The starting design is a 115-residue nanobody modelled against 2-amino-4-hydroxy-6-hydroxymethyldihydropteridine pyrophosphokinase, a folate biosynthesis enzyme, from Maricaulaceae. Every structure and verdict here comes from prediction, and none has been measured. Residues are numbered sequentially along each chain, without an antibody numbering scheme.

Target: MSIYIAFGSNQALGNIQPAGLLCEAARTLNASGVALRARSSLWRSPAWPDPQDPAYVNAVARVETAKAPAELLDCLHAIEAQLGRARAHRNAPRTLDLDIIDFDGLLSDGMPGPVLPHPRASQRAFVLLPLREIAPDWIHPATGQGIDRLVGALAPGDVAATKIIGPFGETR

Starting nanobody: EVQLVESGGGLVQTGDSLRLSCAASGSGFEFDAVAWFRQAPGKQRELVARVRIGEDPKYADFAKVRFTISRDTAKQTVYLQMSSLRPEDTAVYYCAVRLRFDGYWGQGTQVTVSS

A model of the two together, with the target as the first chain:
């Protein structure tokens, strides 16, 4: 059983581009007691709802931590705030999204804490493709379906539009 | 889970105005993007307007002059003000919102513009 986190960004923070934000998020996770043990490549996926908006950079990491699921979720939100909104303005855009995909195969309805596994991760090429890269034997904890079957069920256009763009850099 | 309910559609005549509303159910969401799409019979769904948090709205060319997207964050409601309506604006209009990685669609509201 393992813990998997999804990373996403399609907006810069000052001079830091989306790929750099993902790397900084990974560094901040390690410093916060959430050790990255494996990382996917960086992937690019189309923006939604308007595909003409800046594309997303996505990645998945396998992590180890002593944090419980609710504590991990709080940690992810704190990193998003640190790297996304320098001031807590409600109209400030998000520059970074971090989500828990799977936490040791636990099932939770989110009352309290995160919904586990993530309720829509298995429908997303930008989650499943990087997840398969680092966890080719992954089994969805609620449905028992393997990751190759889940990828095969995605819309072919979504898979075709989601592409590796480079390595996900290391953190110290 | 976010549910979106559109309202304000109907049958109107060329030159009329309509205001579409999209109410989001659920608690306290700060949507990263809100948008209106439309789909005419036999055509693909197309963007009408969208606004990302902290940015000015973007409009399709056919909408730039005649349509205005707005939002009321306190009421969790998105609006589309349509003026100078034409028969080619006849379509089902859909509200869409993005919350983090998640996209949500409304059920659609019919706008029919008679000549």
């Amino acid at each position: 059983m393992s813990i998997y986190i999804a990373f996403g960004s399609n907006q810069a923070l000052g001079n830091i581009q989306p790929a750099g934000l993902l790397c900084e998020a990974a560094r901040t996770l390690n410093a916060s007691g959430v050790a990255l043990r494996a990382r996917s490549s960086l992937w690019r996926s189309p923006a939604w709802p308007d595909p003409q908006d800046p594309a997303y950079v996505n990645a998945v990491a396998r992590v180890e931590t002593a944090k419980a699921p609710a504590e991990l979720l709080d940690c992810l939100h704190a990193i998003e705030a640190q790297l996304g909104r320098a001031r807590a303005h409600r109209n400030a855009p998000r520059t970074l999204d971090l989500d828990i995909i799977d936490f040791d195969g636990l099932l939770s309805d989110g009352m309290p804490g995160p919904v586990l596994p993530h309720p829509r991760a298995s429908q997303r090429a930008f989650v499943l493709l990087p997840l398969r890269e680092i966890a080719p034997d992954w089994i969805h904890p609620a449905t028992g379906q393997g990751i190759d079957r889940l990828v095969g069920a995605l819309a072919p256009g979504d898979v075709a539009a989601t592409k590796i763009i480079g390595p996900f850099g290391e953190t110290r | 889970e976010v549910q979106l309910v559109e309202s304000g559609g109907g049958l109107v005549q060329t030159g009329d105005s309509l205001r579409l509303s999209c109410a989001a159910s659920g608690s306290g969401f700060e949507f990263d993007a809100v948008a209106w799409f439309r789909q005419a019979p036999g055509k693909q769904r197309e963007l009408v307007a969208r606004v990302r948090i902290g940015e000015d709205p973007k409009y399709a060319d056919f909408a730039k002059v005649r349509f205005t997207i707005s939002r009321d964050t306190a009421k969790q409601t998105v609006y589309l003000q349509m003026s100078s309506l034409r028969p080619e604006d006849t379509a089902v209009y859909y509200c869409a919102v993005r919350l983090r990685f998640d996209g949500y669609w409304g059920q659609g509201t019919q706008v029919t513009v008679s000549s």

The binder's CDR3 sets F101 against target G8, D97, D99 and F126. Beside it, binder R100 forms salt bridges with target E80 and D99, and binder D102 with target R120 and R124. The target loop carrying W48 and P49 rests against binder A35, F37, A96, R98 and W105. In CDR2, binder R50, R52 and K58 face the target's acidic D50 and D53, while I53 lies along target N91 to P93. In CDR1, binder E30 and D32 pair with target R85 and R94, respectively.

The first variant, F101Y, is much less likely to bind than the starting design, by the model. The binder's phenylalanine lies against target G8, D97, D99 and F126. Tyrosine hydrogen-bonds to the G8 backbone and reaches target Y56 and R124, but leaves D99. The only chemical difference is a hydroxyl, so the site probably cannot take the added length and polarity without displacing the ring. The starting design remains the baseline, the best design so far and the one on which the next variant is built.

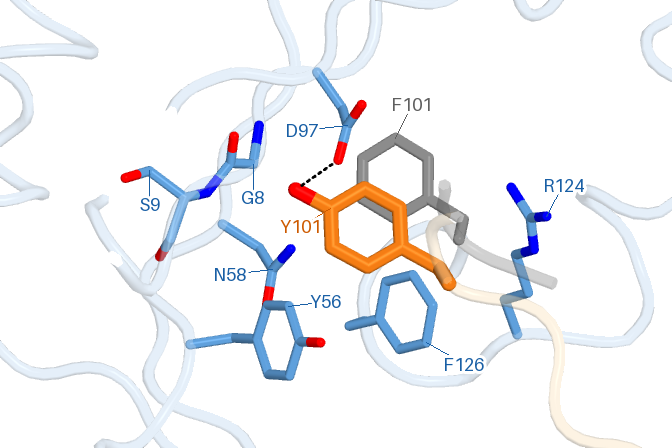
F101Y with target G8, Y56, D97, R124 and F126, showing the old side chain in gray, the new one in orange and target residues in blue. Dashes in these pictures mark polar contacts in a single prediction; the text follows the consensus of the predictions, so the two can differ.

E30S, in CDR1, is predicted to be neutral. The glutamate forms a salt bridge with target R85 and touches target R90, whereas serine only grazes R90 and R94. A backbone hydrogen bond between binder G54 and target N91 also disappears. These interactions seem to contribute little, and the baseline stays as it is.

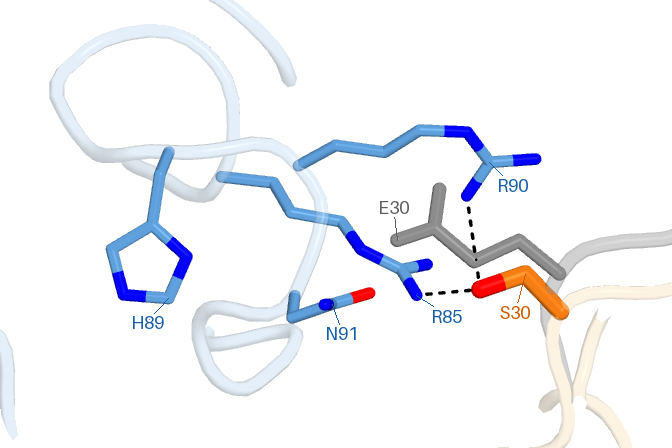
E30S beside target R85, R90 and N91.

With D32R/I53D, the modelled interface improves. Binder D32 had paired with target R94; the arginine replacing it forms salt bridges with target E80 and D97, although it sits near the like charge of R94. In CDR2, position 53 gives up its contact with target N91 to P93, and its new aspartate takes over the R94 salt bridge. Binder R100 also gains a hydrogen bond to target H77 while losing its salt bridge to target D99. The changes look complementary, one reaching an acidic patch and the other keeping R94 paired, but neither is tested alone. Both enter the baseline.

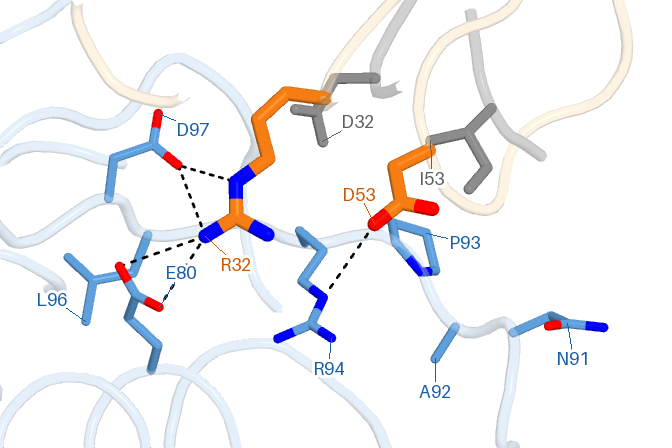
D32R/I53D with target E80, N91, A92, P93, R94 and D97.

R32S/R100G gives a poorer predicted binder. Serine at 32 still touches target R94 but cannot make the salt bridges to E80 and D97. Glycine at 100 surrenders the bonds to target H77 and E80 and scarcely reaches D97. Binder D53 loses target R94 as well. Removing both positive charges from this acidic patch is a plausible cause, though the share of each is unknown. Both arginines are kept.

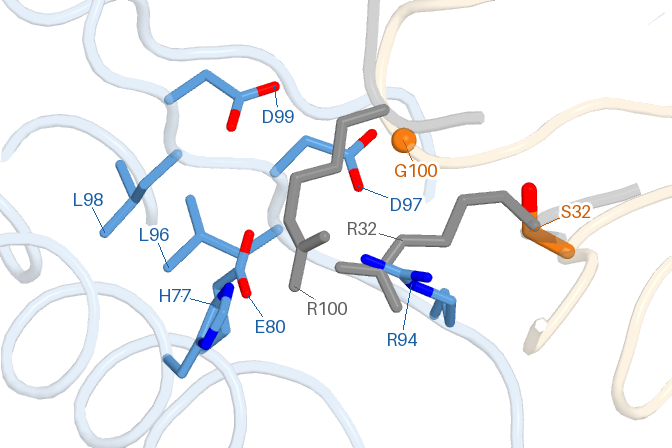
R32S/R100G with target H77, E80, R94 and D97.

The CDR3 pair R98Y/D102R is predicted to be strongly deleterious. In the baseline, binder R98 lies against target W48 and hydrogen-bonds to target Y56, while binder D102 pairs with target R120. The model cannot place the variant reliably, so there are no new contacts to interpret. An arginine facing target R120 could be repelled, and a rigid tyrosine might fit poorly where R98 lay, but both ideas are conjecture.

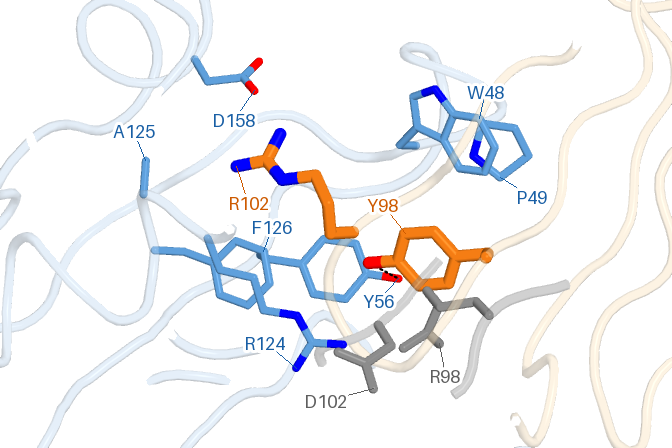
R98Y/D102R in an uncertain placement near target W48, Y56 and R124.

D53Y/R98L/F101L is expected to reduce affinity sharply. The tyrosine still touches target R94, without the salt bridge. Leucine at 98 keeps target W48 but loses Y56. Leucine at 101 holds on to target D99 and F126, yet moves away from the strand bearing A6 to G8 and toward H118 and V127. Binder R32 and R100 also lose target E80 and H77, respectively. With so much disturbed together, no single change can be blamed, and none is retained.

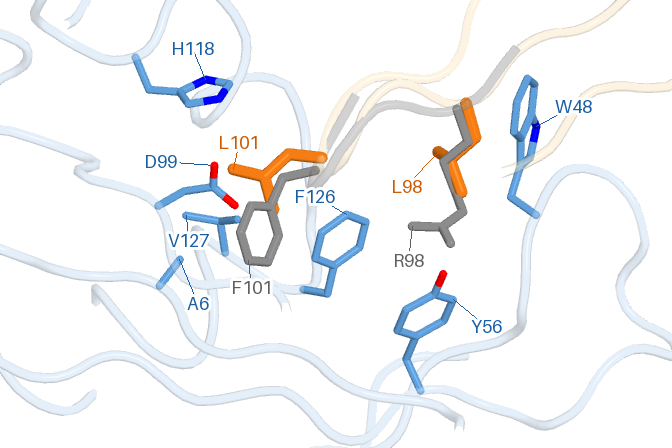
R98L and F101L from D53Y/R98L/F101L, with target A6, W48, Y56, D99, H118 and F126.

The variant E30S/R52L/G103Q is more likely to bind, by the model. Position 30 has no stable target contact before or after. Leucine at 52 stays against target D53 and drops the arginine's contact with target Q11. In CDR3, glycine 103 hardly reached target W48 and R124, and glutamine now rests against both. Filling that space is an appealing explanation, particularly as E30S was neutral earlier, but the effect cannot be separated from R52L. The gain comes despite lost salt bridges from binder R32 to target E80 and from binder D53 to target R94. All three changes are carried forward.

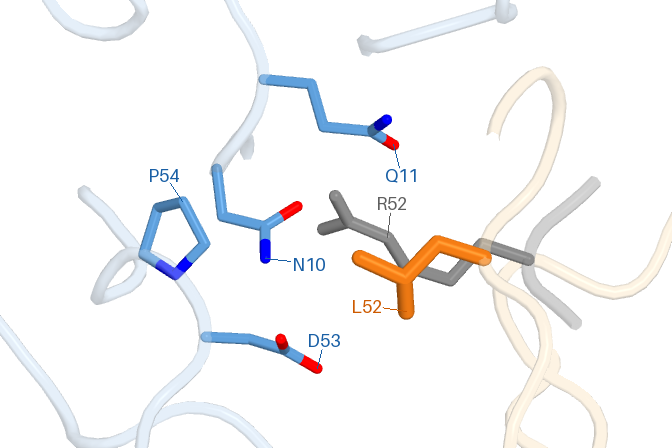
R52L from E30S/R52L/G103Q, with target Q11 and D53.

E55G, in CDR2, is expected to enhance affinity. The glutamate's hydrogen bond to target Q11 gives way to a backbone-to-backbone hydrogen bond with target N91. Binder D53 recovers its salt bridge to target R94 and adds a backbone hydrogen bond there, and binder R32 regains target E80. Glycine permits backbone angles that other residues disfavor, which may let CDR2 settle closer to this target loop. This variant becomes the baseline.

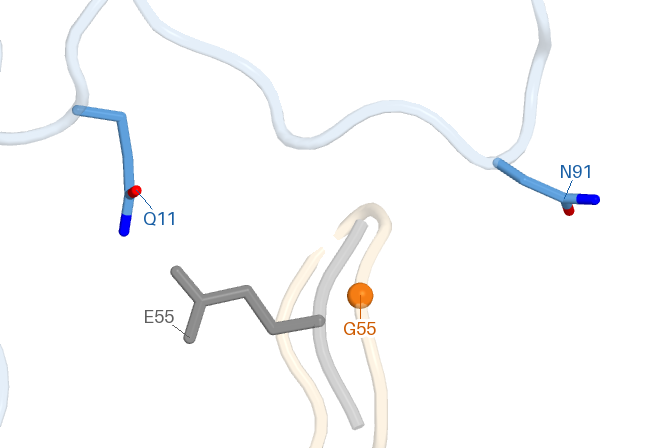
E55G with target Q11 and N91.

For K58S/V97T/F101E, the modelled interface deteriorates severely, and no trustworthy binding position emerges. In the baseline, binder K58 forms salt bridges with target D50 and D53, V97 only brushes target W48, and F101 fills the pocket lined by target A6 to G8, D97 to D99 and F126. A glutamate beside those aspartates would probably be repelled, and serine cannot replace the lysine's charge, but the variant isolates neither effect.

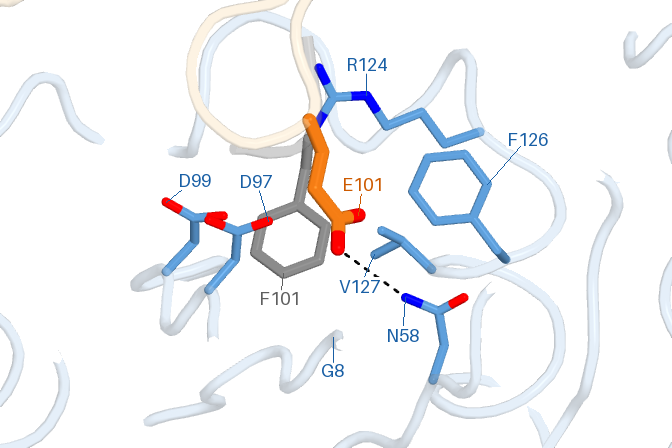
F101E from K58S/V97T/F101E, tentatively placed near target G8, D97, D99 and F126.

F101H on its own is predicted to be deleterious. Histidine keeps target A6, F7, D97 and F126 and hydrogen-bonds to D99, but loses G8 and L98. Elsewhere, the salt bridges from binder R32 to target E80 and from binder K58 to target D53 break. The smaller, more polar ring appears to fill the pocket less well, and its hydrogen bonds do not make up the difference. Phenylalanine stays.

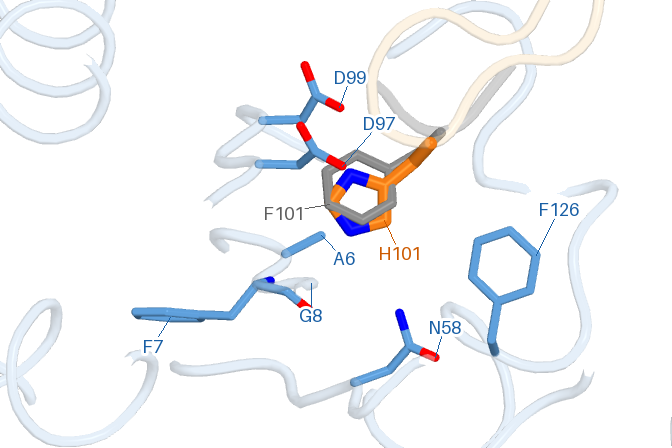
F101H with target A6, F7, G8, D97, D99 and F126.

R50Q/F101Y is a far poorer predicted binder than the baseline. Glutamine at 50 still touches target P49, but replaces the salt bridge to target D53 with hydrogen bonds to D53 and the D50 backbone. The tyrosine leaves target A6 to G8, hydrogen-bonds to D99 and lies toward H118, R120, A121 and R124. Since F101Y alone caused a large predicted loss in the starting design, it may account for much of this one, leaving the effect of R50Q unresolved.

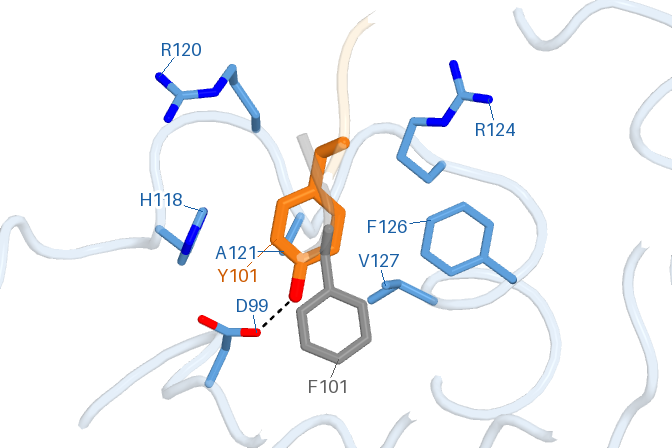
F101Y from R50Q/F101Y, with target D99, H118, R120, R124 and F126.

G55H makes binding less likely, by the model. Histidine hydrogen-bonds to target Q11, as the original glutamate did, and touches target P93. However, the backbone bond to target N91 goes, as does the one between binder D53 and target R94. Both side chains tried here reach Q11 and fare worse than glycine, suggesting that the close backbone approach is worth more. G55 is retained.

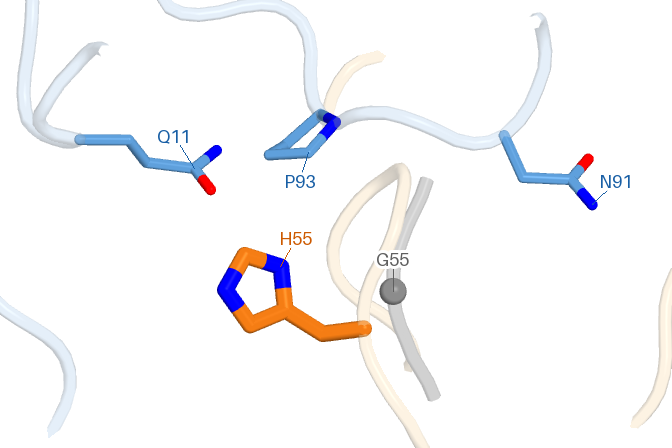
G55H with target Q11, N91 and P93.

A large drop in affinity is expected from R100D/F101L/D102T. Binder R100 had bonded to target H77, E80 and the L98 backbone; aspartate loses these and sits by the like charge of target D99, though it hydrogen-bonds to target H118. Leucine at 101 reaches only A6, D99 and F126 of the target pocket. Threonine at 102 touches target R120 much as aspartate did. The charge reversal and the less completely filled pocket are the likeliest causes, and the baseline is unchanged.

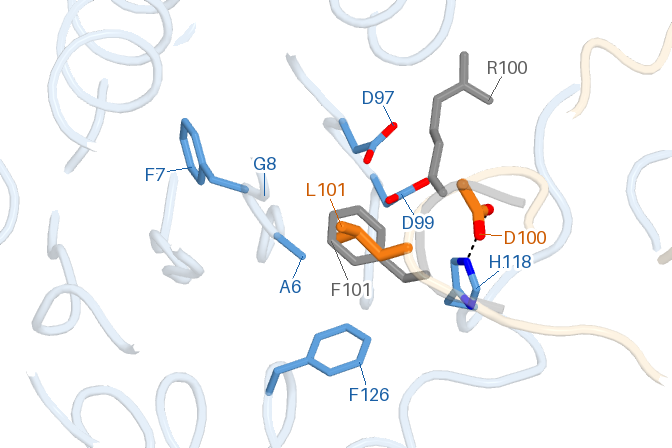
R100D and F101L from R100D/F101L/D102T, with target A6, G8, D97, D99, H118 and F126.

Under F101M/Q103P, the modelled interface deteriorates. Methionine keeps target G8, D97 and F126 but misses A6, F7, L98 and D99. Proline stays against target W48 and loses both the contact and the backbone hydrogen bond that glutamine made with target R124. A flexible chain may be a poor substitute for a flat ring, and proline has no backbone NH to donate, so either change could be responsible. Neither is adopted.

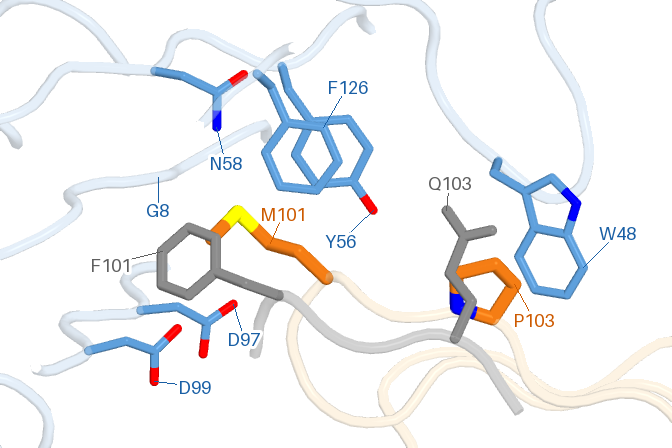
F101M/Q103P with target G8, W48, D97, D99 and F126.

R50N/D102V is expected to reduce affinity. Asparagine at 50 remains against target P49 but lacks the salt bridge to target D53. Valine at 102 still touches target R120, while removing a negative charge from that basic neighborhood. Binder R32 also loses its salt bridge to target E80. Weaker charge complementarity is a reasonable reading, although the contacts do not show which change matters more.

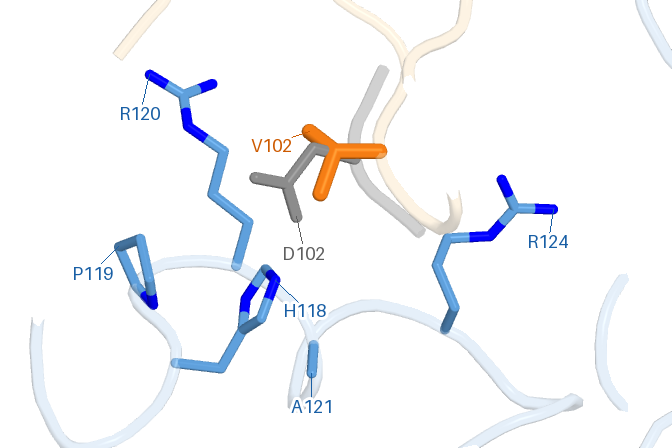
D102V from R50N/D102V, with target H118, R120 and R124.

The best design overall is the baseline reached with E55G, which carries E30S/D32R/R52L/I53D/E55G/G103Q relative to the start. It is a far better predicted binder than the starting nanobody, and the model is confident in its interface.

Final nanobody: EVQLVESGGGLVQTGDSLRLSCAASGSGFSFRAVAWFRQAPGKQRELVARVLDGGDPKYADFAKVRFTISRDTAKQTVYLQMSSLRPEDTAVYYCAVRLRFDQYWGQGTQVTVSS

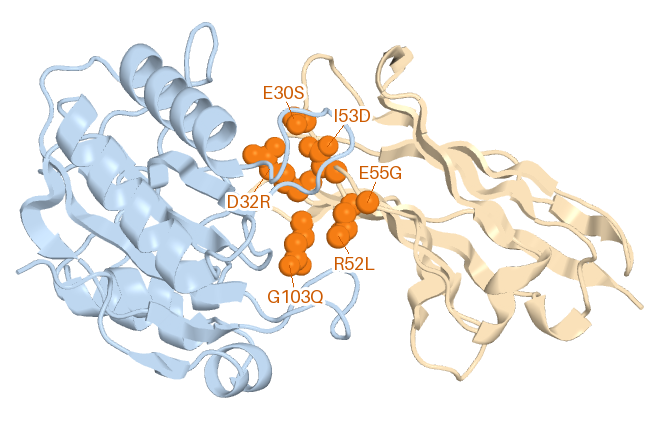
The whole final complex, with the target in pale blue, the binder in pale orange and the side chains that differ from the start as orange spheres.

Against this target, the predictions most clearly favor phenylalanine at binder position 101, in the pocket formed by target A6 to G8, D97 to D99 and F126. Tyrosine and histidine each fare worse as single changes, and so does every combination containing leucine, methionine or glutamate there. The predictions also favor glycine at 55, where the binder backbone meets target N91, over a side chain that reaches for target Q11.

Around these positions the model prefers matched charges, though the evidence comes from combined changes. That means arginines at binder 32 and 100 for the target's acidic patch of E80, D97 and D99, aspartate at binder 53 for target R85 and R94, and binder R50 and K58 for target D50 and D53. The favored design also holds binder R98 against target W48 and Y56, Q103 against target W48 and R124, and D102 beside target R120, with small or nonpolar residues at binder 33, 35, 37, 96 and 105 cradling target W48 and P49. Binder position 30 tolerates either glutamate or serine. The predictions argue against acidic side chains facing target D97 and D99, against stripping the binder's paired charges, and against trading the fit of F101 for extra hydrogen bonds.